The target is the ribosomal processing cysteine protease Prp, from Bacteria, and the binder is an antibody Fv whose heavy-chain and light-chain residues are each numbered sequentially from the first residue.

Target sequence: MITIDFRELTDNNFCLKIEGHSKSAIKGEDIVCAGVSALAQTLVSGCEAELNAEVSGKLESGLCDIKISANKENFEKLQAVCSVFKFGFRKLAEAYPKHIKLN

Starting antibody sequence: VH: QVQLVESGGGVVQPGRSLRLSCAASGFTLSDYNMHWVRQAPGKGLEWVAIIKRYKDYKYYADSVKGRFTISRDNSKNTLHLQMNSLRAEDTAIYYCARQMGGFGSEIFSNALAVWGQGTTVTVSS VL: QSVLTQPPSVSEAPRQRVTISCSGSSSDSGLDEINWYQQFPGKAPKLLIYYNNERASGVSDRFSGSKSGTSASLAISGLQSEDEAYYYCAAWDTSRRRYVFGGGTKLTVL

Co-folded model of the target and the binder:
Amino acid sequence: MITIDFRELTDNNFCLKIEGHSKSAIKGEDIVCAGVSALAQTLVSGCEAELNAEVSGKLESGLCDIKISANKENFEKLQAVCSVFKFGFRKLAEAYPKHIKLN
Amino acid sequence: QVQLVESGGGVVQPGRSLRLSCAASGFTLSDYNMHWVRQAPGKGLEWVAIIKRYKDYKYYADSVKGRFTISRDNSKNTLHLQMNSLRAEDTAIYYCARQMGGFGSEIFSNALAVWGQGTTVTVSS
Amino acid sequence: QSVLTQPPSVSEAPRQRVTISCSGSSSDSGLDEINWYQQFPGKAPKLLIYYNNERASGVSDRFSGSKSGTSASLAISGLQSEDEAYYYCAAWDTSRRRYVFGGGTKLTVL
Repeated sequence: MITIDFRELTDNNFCLKIEGHSKSAIKGEDIVCAGVSALAQTLVSGCEAELNAEVSGKLESGLCDIKISANKENFEKLQAVCSVFKFGFRKLAEAYPKHIKLN
Repeated sequence: QVQLVESGGGVVQPGRSLRLSCAASGFTLSDYNMHWVRQAPGKGLEWVAIIKRYKDYKYYADSVKGRFTISRDNSKNTLHLQMNSLRAEDTAIYYCARQMGGFGSEIFSNALAVWGQGTTVTVSS
Repeated sequence: QSVLTQPPSVSEAPRQRVTISCSGSSSDSGLDEINWYQQFPGKAPKLLIYYNNERASGVSDRFSGSKSGTSASLAISGLQSEDEAYYYCAAWDTSRRRYVFGGGTKLTVL
């Protein structure tokens, strides 16, 4: 079971926390972990590269605990990007409810 | 195998300029946030400047803002610090440092994981 | 401006445990990551601890870090004479886009 928690903090920071992993007896069926990883990596690196966001935390196998923030000039852009990615995580959780839970 | 080597230090009079270089080997310099950090004789570490890996955003300590310029030449894999209007208080060993991370990193840390051995700048009248 | 305060010196006997404190001001409550560096005289600094409690590659497990709120600590257990050095905490101030070092702590092994 992969648990995803993606929320706005009180100081206009966003926190992404992903715990657990989907263990598959067949490595090629790890499509769930690949989808979650692709969204997480794109969000983090894209915000840094395109919004000059400050990113801190860890993105490891079985654990993602990331904080993302932007300056005031980019707050609304960061919010929009994060809403799109939260939609993506929600759709993955809907598609794989036995493997992904979005809080 | 990963190495940073600073050069360009020397003795100069106040008001003059110096350009420091930091040659990087074993990694692609443009993949990392890079820093300059200095240490005056008998004193602690003082952060000087950063150049960020994306779009070369640059930030400076207040003590050097307007006088120093951080830059890099990706074709030569070299970081630079142009130091203008030098003052006695700029006398220090200057280190270049590579921030943790880089493309594909699993940890987004602001720690300075790789350091050169430093180059000495002496500003005296 | 962000300030990280360290004691100027600490000392302890061999094989004992010592801690070095690093305190931010209350206005710096957004400092999420504290890093620790070791520096021997005449040498470049070396990363010991990153992200509060992660040991850098090759660093002995005698070194450990912790953070609570705006306060952080570096602990050295089984103290040895070769641990005698200067120790700096540091953090990136995300709002001001600047890196900040503490004033440094000289560790003496008695």

Every structure, contact and change in binding described here was computed, and none was measured in a laboratory.

The first mutant combined heavy-chain I107→R/F108→S with light-chain R97→W. In the starting design, heavy-chain I107 lay against the target's K58. Heavy-chain F108 reached a greasy patch of V44, V55, L59 and I66, and its backbone hydrogen-bonded to the backbone of G57. Light-chain R97 hydrogen-bonded to N52 and formed a salt bridge with E54. The mutant ranked better than the start and became the current lead. The antibody shifted on the target. R107 now paired with E60, although it also sat near the like-charged K58. S108 gave up the greasy contacts but kept the backbone bond, while W97 spread over E54, S69, A70 and N71. Because the three changes came together, the contacts cannot say which of them helped.

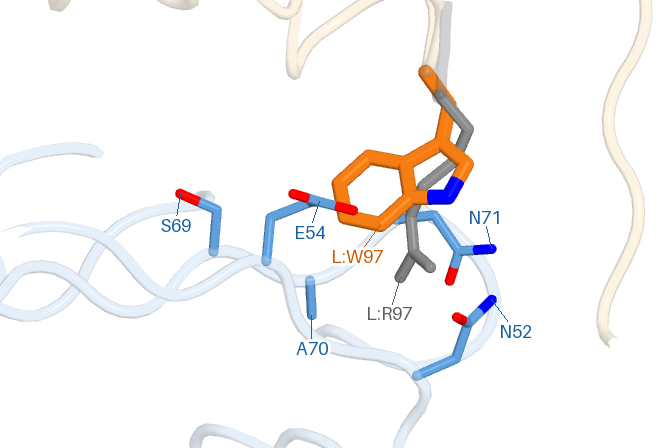
Light-chain R97→W with target residues N52, E54, S69, A70 and N71; the old side chain is gray, the new one orange and the target's residues blue, with the old binder laid onto the new pose. Only one of the repeated predictions is pictured each time, with dashes for its possible hydrogen bonds; the text follows the consensus of the predictions, so the two can differ.

The next mutant changed one residue of that lead, heavy-chain R107→I. The arginine rested on K58 and formed a salt bridge with E60. The predicted effect was close to neutral, so the lead stayed as it was. I107 only grazed G57 and K58, and the pairing with E60 was gone. The likely reason for so small an effect is that the arginine's attraction to E60 was partly offset by repulsion from K58, leaving little to lose.

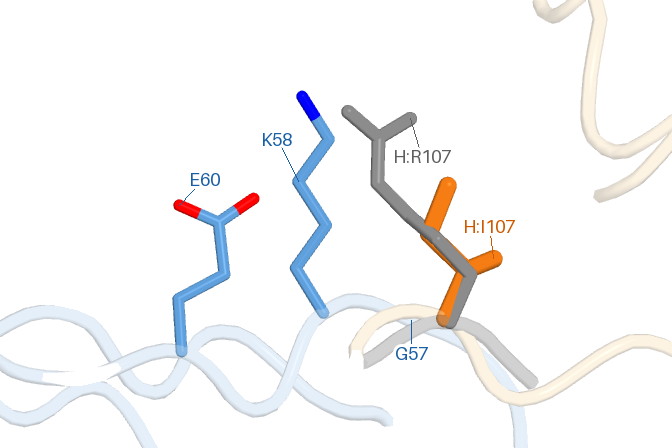
Heavy-chain R107→I with target residues G57, K58 and E60.

Heavy-chain I50→R/S105→T came next. I50 had no lasting contact with the target, and S105 just brushed L59. This mutant ranked far worse and was not carried forward. R50 did form a salt bridge with E54, and T105 brushed L59 much as the serine had. But the pose moved, and heavy-chain Y59 lost its contacts with N52 and N71. Those losses may have outweighed the new charge pair, though the two changes were not tested apart.

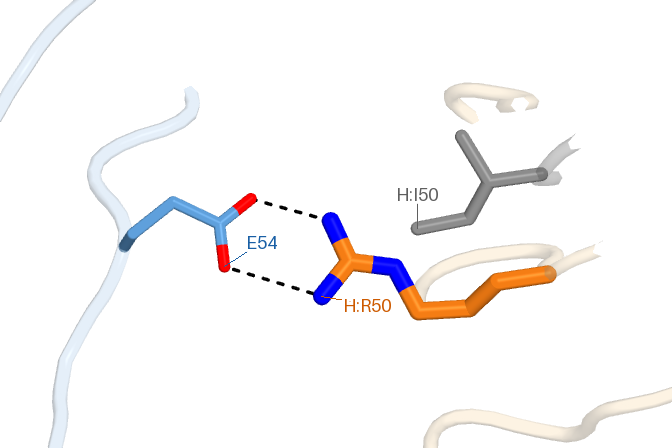
Heavy-chain I50→R with target residue E54.

Another double mutant carried heavy-chain K52→L/S109→D. K52 was well connected in the lead: it rested on N52, hydrogen-bonded to that residue's side chain and backbone, and formed a salt bridge with E54. S109 made only slight contact with V55 and S56. Predicted binding was far weaker, and the model could not place the antibody reliably, so there are no new contacts to interpret. Leucine has no charge to offer E54, which probably contributed, but the share owed to S109→D is unknown. The lead was unchanged.

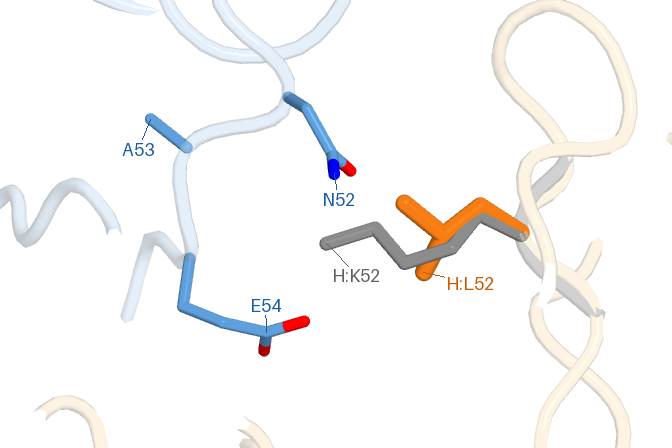
Heavy-chain K52→L with target residues N52, A53 and E54, the mutant laid onto the earlier design's pose.

Attention then moved to the light chain, with S29→I/T94→S/W97→S. S29 did not touch the target, T94 sat against S69, and W97 covered E54, S69, A70 and N71. The combination was predicted to be harmful, and the lead stood. I29 still touched nothing, S94 made only faint contact with S69 and N71, and S97 lost the target altogether. A likely reason is the loss of contact surface where a large aromatic ring had been, though the changes were made together.

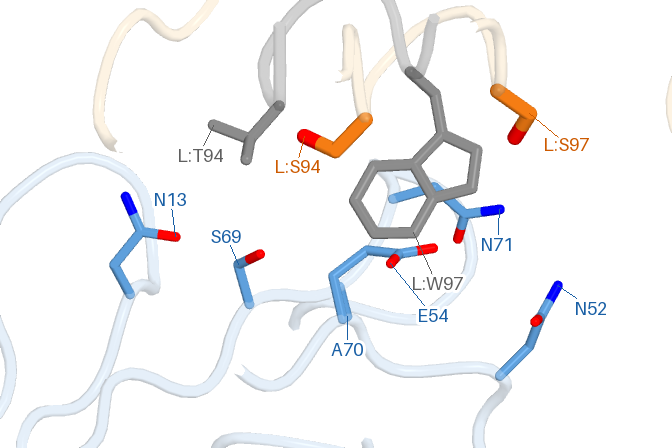
Light-chain W97→S and T94→S with target residues N13, N52, E54, S69, A70 and N71.

Light-chain W97→R was then tried alone, restoring the residue of the starting design. The tryptophan's contacts were those just described, along E54, S69, A70 and N71. With arginine there, the mutant ranked worse, and tryptophan was kept. R97 regained a salt bridge with E54 and a hydrogen bond to the backbone of N52, but it no longer touched S69, A70 or N71, and the pose shifted. The inference is that, in this setting, the aromatic contact was worth more than the extra charge pair.

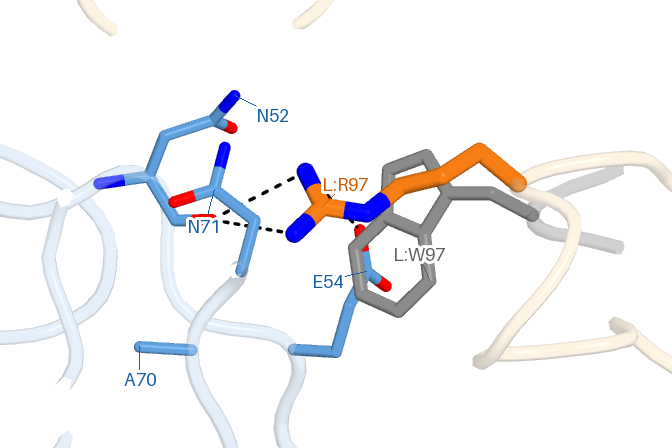
Light-chain W97→R with target residues N52, E54, A70 and N71, the old binder laid onto the new pose.

Light-chain Y51→T/T94→I followed. Y51 lay against S56 and G57, and T94 against S69. The predicted effect was positive, and both changes entered the current lead. T51 no longer reached the target, while I94 still rested on S69. Elsewhere, light-chain E33 gained a salt bridge with K67. That new pairing of opposite charges may be part of the answer, but the contacts at the two changed positions do not explain the improvement.

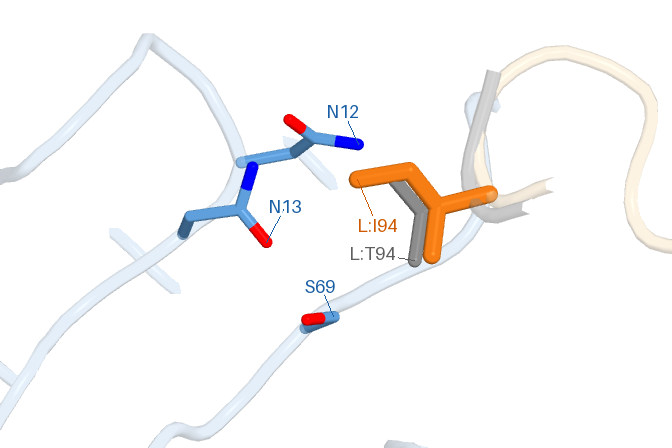
Light-chain T94→I with target residues N12, N13 and S69.

The following mutant paired heavy-chain K52→H with light-chain I94→L. K52 still held N52 and E54, and I94 touched S69. This version ranked worse, so neither change was kept. H52 found substitutes, touching E48 and N52 and hydrogen-bonding to N52 and to the backbone of A53, but its salt bridge with E54 was gone. L94 stayed on S69. Losing the lysine's firm positive charge opposite E54 is the likelier cause, although the leucine was not tested separately.

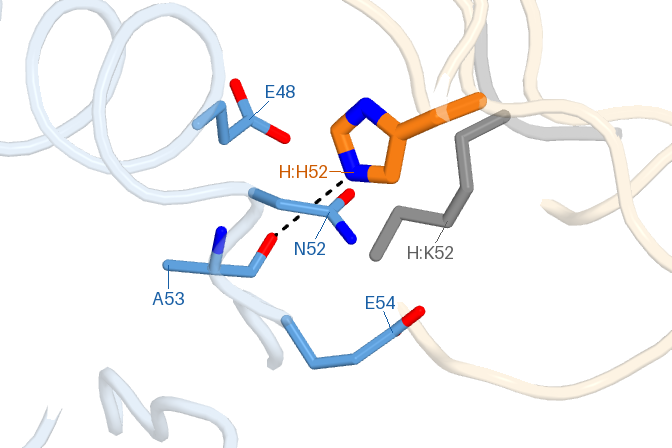
Heavy-chain K52→H with target residues E48, N52, A53 and E54.

Heavy-chain K52→N then tested that position by itself, again replacing the lysine that bonded to N52 and paired with E54. Predicted binding was far weaker, and lysine stayed. N52 of the heavy chain kept a hydrogen bond to the target's own N52 but had no salt bridge with E54. Asparagine is shorter and uncharged, so the lost charge pair is the most likely reason.

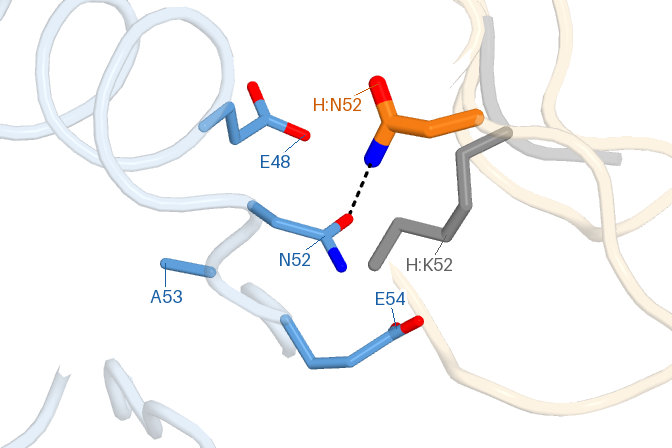
Heavy-chain K52→N with target residues E48, N52, A53 and E54.

Another single change was light-chain W97→H. In the current lead, the tryptophan lay across E54, A70 and N71. The histidine mutant ranked better and became the new lead. H97 gave up that broad contact for a hydrogen bond to N71. Around it, light-chain W92 gained a hydrogen bond to E54 and I94 now reached E54 as well. A smaller, polar aromatic ring may suit the polar N71 while leaving room for its neighbors.

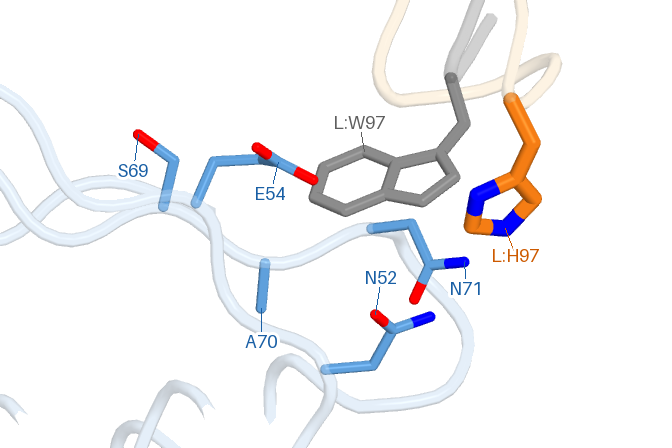
Light-chain W97→H with target residues N52, E54, S69, A70 and N71.

Heavy-chain S108→F restored the phenylalanine of the starting design. The serine's side chain hydrogen-bonded to the backbone of V55, and its backbone bonded to that of G57. The change was predicted to be harmless but no better, so serine remained. F108 lay against V55, S56 and L59 and kept the backbone bond to G57. Greasy contact gained and a hydrogen bond lost may roughly cancel here.

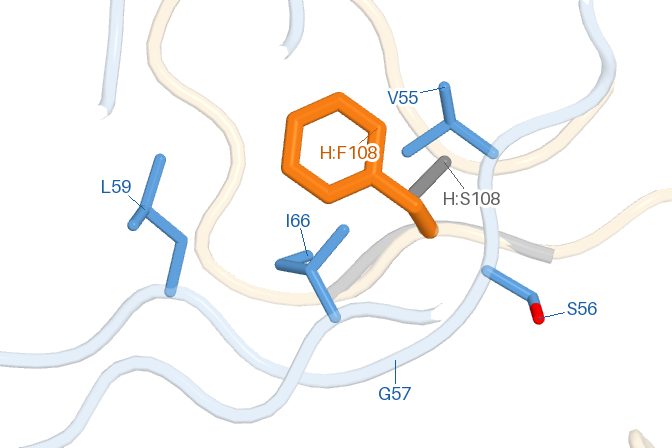
Heavy-chain S108→F with target residues V55, S56, G57, L59 and I66.

Next came heavy-chain R53→F/Y57→F. R53 formed a salt bridge with E48, and Y57 rested on N52. The mutant ranked far worse, the model gave no trustworthy placement, and the lead was kept. Phenylalanine cannot pair with the negative E48, which is a probable factor, but the effect of Y57→F cannot be separated from it.

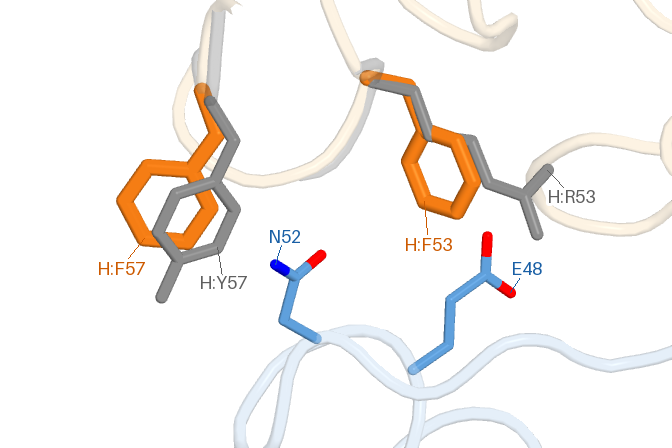
Heavy-chain R53→F and Y57→F with target residues E48 and N52, the mutant laid onto the earlier design's pose.

A triple mutant joined heavy-chain Y54→K/S105→D to light-chain D32→S. Y54 covered E48 and A49, S105 brushed L59, and D32 formed a salt bridge with K67. The predicted effect was strongly negative, and none of the changes was carried forward. K54 had only passing contact with S45 and A49, D105 still brushed L59, and S32 touched nothing. Light-chain I94 also lost A70 and N71. The weaker contact at position 54 and the missing charge pair with K67 are both plausible causes, and the test does not divide the blame.

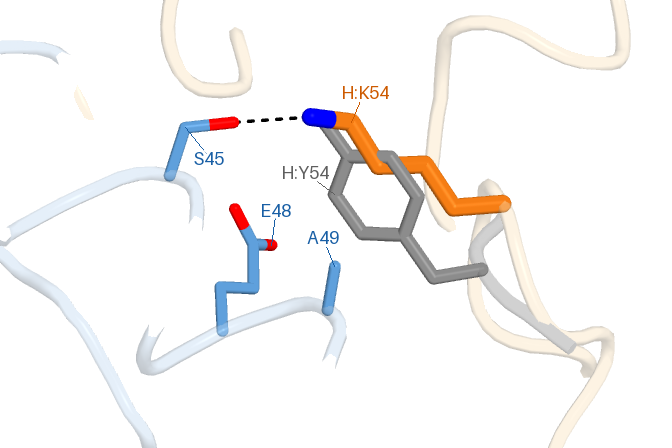
Heavy-chain Y54→K with target residues S45, E48 and A49.

Heavy-chain Y54→M/F103→Y revisited the same spot. Y54 was again on E48 and A49, and F103 had no steady contact with the target. Little changed in the ranking, and the current lead stayed in place. M54 covered S45, E48 and A49, while Y103 remained clear of the target. A long, uncharged methionine can apparently fill this site about as well as tyrosine.

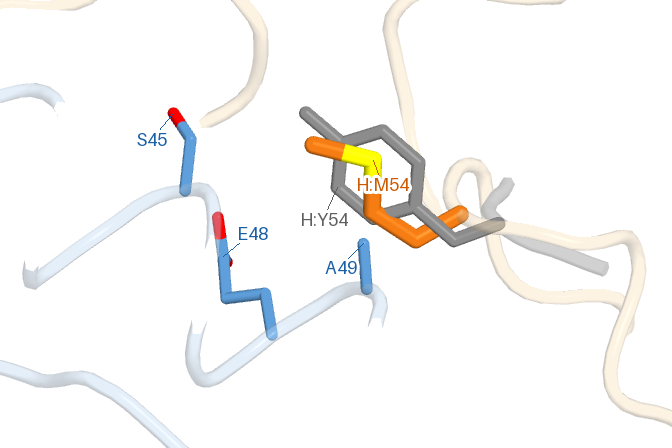
Heavy-chain Y54→M with target residues S45, E48 and A49.

The next mutant held heavy-chain Y59→P/F103→Y and light-chain E33→N. Y59 hydrogen-bonded to N52, F103 touched nothing, and E33 bonded to S56 and formed a salt bridge with K67. It ranked worse, and the lead was retained. P59 lost the target, Y103 made no contact, and N33 kept S56 but not the salt bridge. The lost bond to N52 and the lost charge opposite K67 could each have contributed.

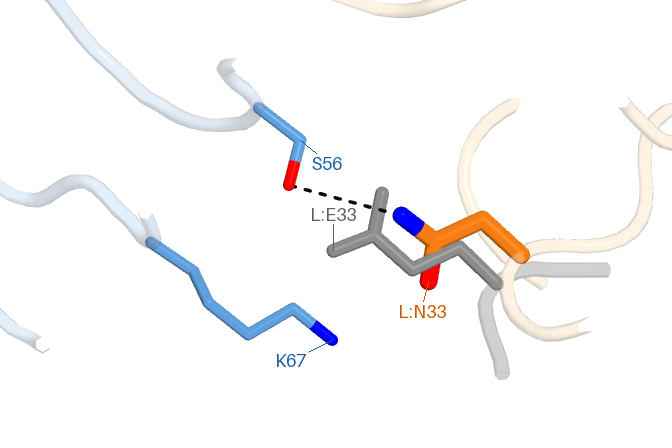
Light-chain E33→N with target residues S56 and K67.

Heavy-chain Y54→L/Y57→S/E106→I was the remaining mutant. Y54 lay on E48 and A49, Y57 on N52, and the backbone of E106 bonded to that of L59. Predicted binding was weaker, and the lead was not replaced. L54 covered the same residues as the tyrosine, and I106 kept the backbone bond while adding contact with E60. S57, however, no longer touched the target, and light-chain H97 lost its bond to N71. The missing contact at position 57 is a reasonable suspect, but it was not isolated.

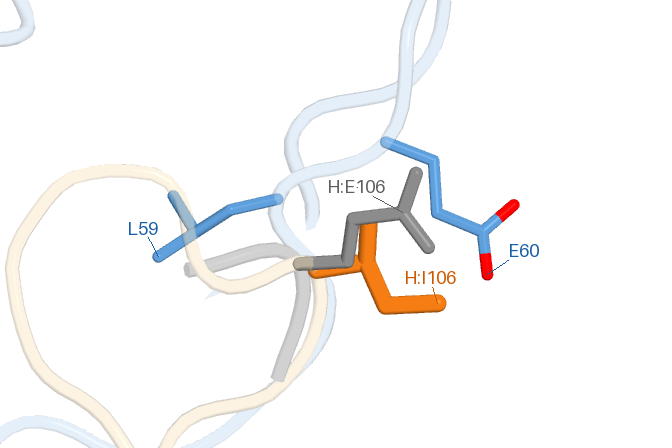
Heavy-chain E106→I with target residues L59 and E60.

The overall best was therefore the light-chain W97→H mutant, which ranked far better than the starting design. Relative to the start, it carried heavy-chain I107→R/F108→S and light-chain Y51→T/T94→I/R97→H.

Final antibody sequence: VH: QVQLVESGGGVVQPGRSLRLSCAASGFTLSDYNMHWVRQAPGKGLEWVAIIKRYKDYKYYADSVKGRFTISRDNSKNTLHLQMNSLRAEDTAIYYCARQMGGFGSERSSNALAVWGQGTTVTVSS VL: QSVLTQPPSVSEAPRQRVTISCSGSSSDSGLDEINWYQQFPGKAPKLLIYTNNERASGVSDRFSGSKSGTSASLAISGLQSEDEAYYYCAAWDISRHRYVFGGGTKLTVL

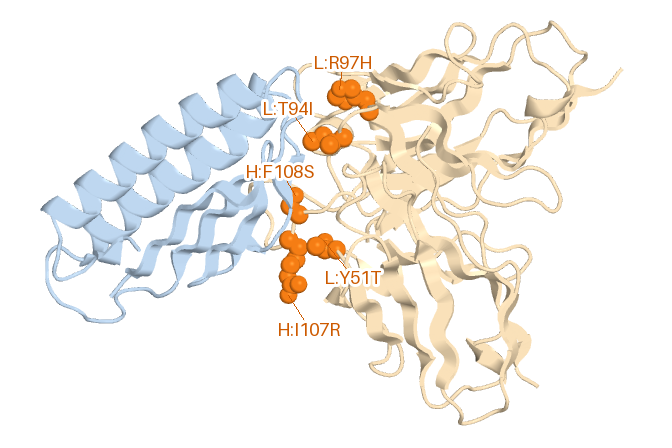
The whole final complex, with the target in pale blue, the binder in pale orange and the side chains that differ from the start as orange spheres.

For this face of Prp, the predictions favor matching charge first. The target offers negative E48, E50 and E54 to the heavy chain, and K52 is the best-supported answer: asparagine alone was predicted to be very harmful there, and histidine and leucine both appeared in mutants that ranked worse. R53 opposite E48 and K55 opposite E50 fit the same pattern, though R53 was changed only alongside Y57, and K55 was never tested. On the light chain, the acidic D32 and E33 face K67; losing either coincided with weaker predicted binding, always with other changes present.

Around the charges, the site seems to want well-fitted, mostly uncharged contact. Heavy-chain position 54 accepts tyrosine or methionine, while lysine is a doubtful choice. Tyrosine is the safer option at 57 and 59, near N52, though neither was tested alone. Light-chain position 97 has the clearest preference: histidine ranked above tryptophan, and tryptophan above arginine, so an aromatic ring that can also hydrogen-bond to N71 is favored. Isoleucine at 94 belongs to the best design, but its own contribution is unproven.

Heavy-chain 107 and 108 are more forgiving. Arginine or isoleucine at 107, and serine or phenylalanine at 108, ranked about equally, with the backbone bond to G57 kept whichever residue stood at 108.

What the predictions advise against is removing the positive charge at heavy-chain 52, or assuming that any new salt bridge will pay for itself. R50 and R97 each paired with E54, yet both mutants ranked worse, even if the first also carried a second change.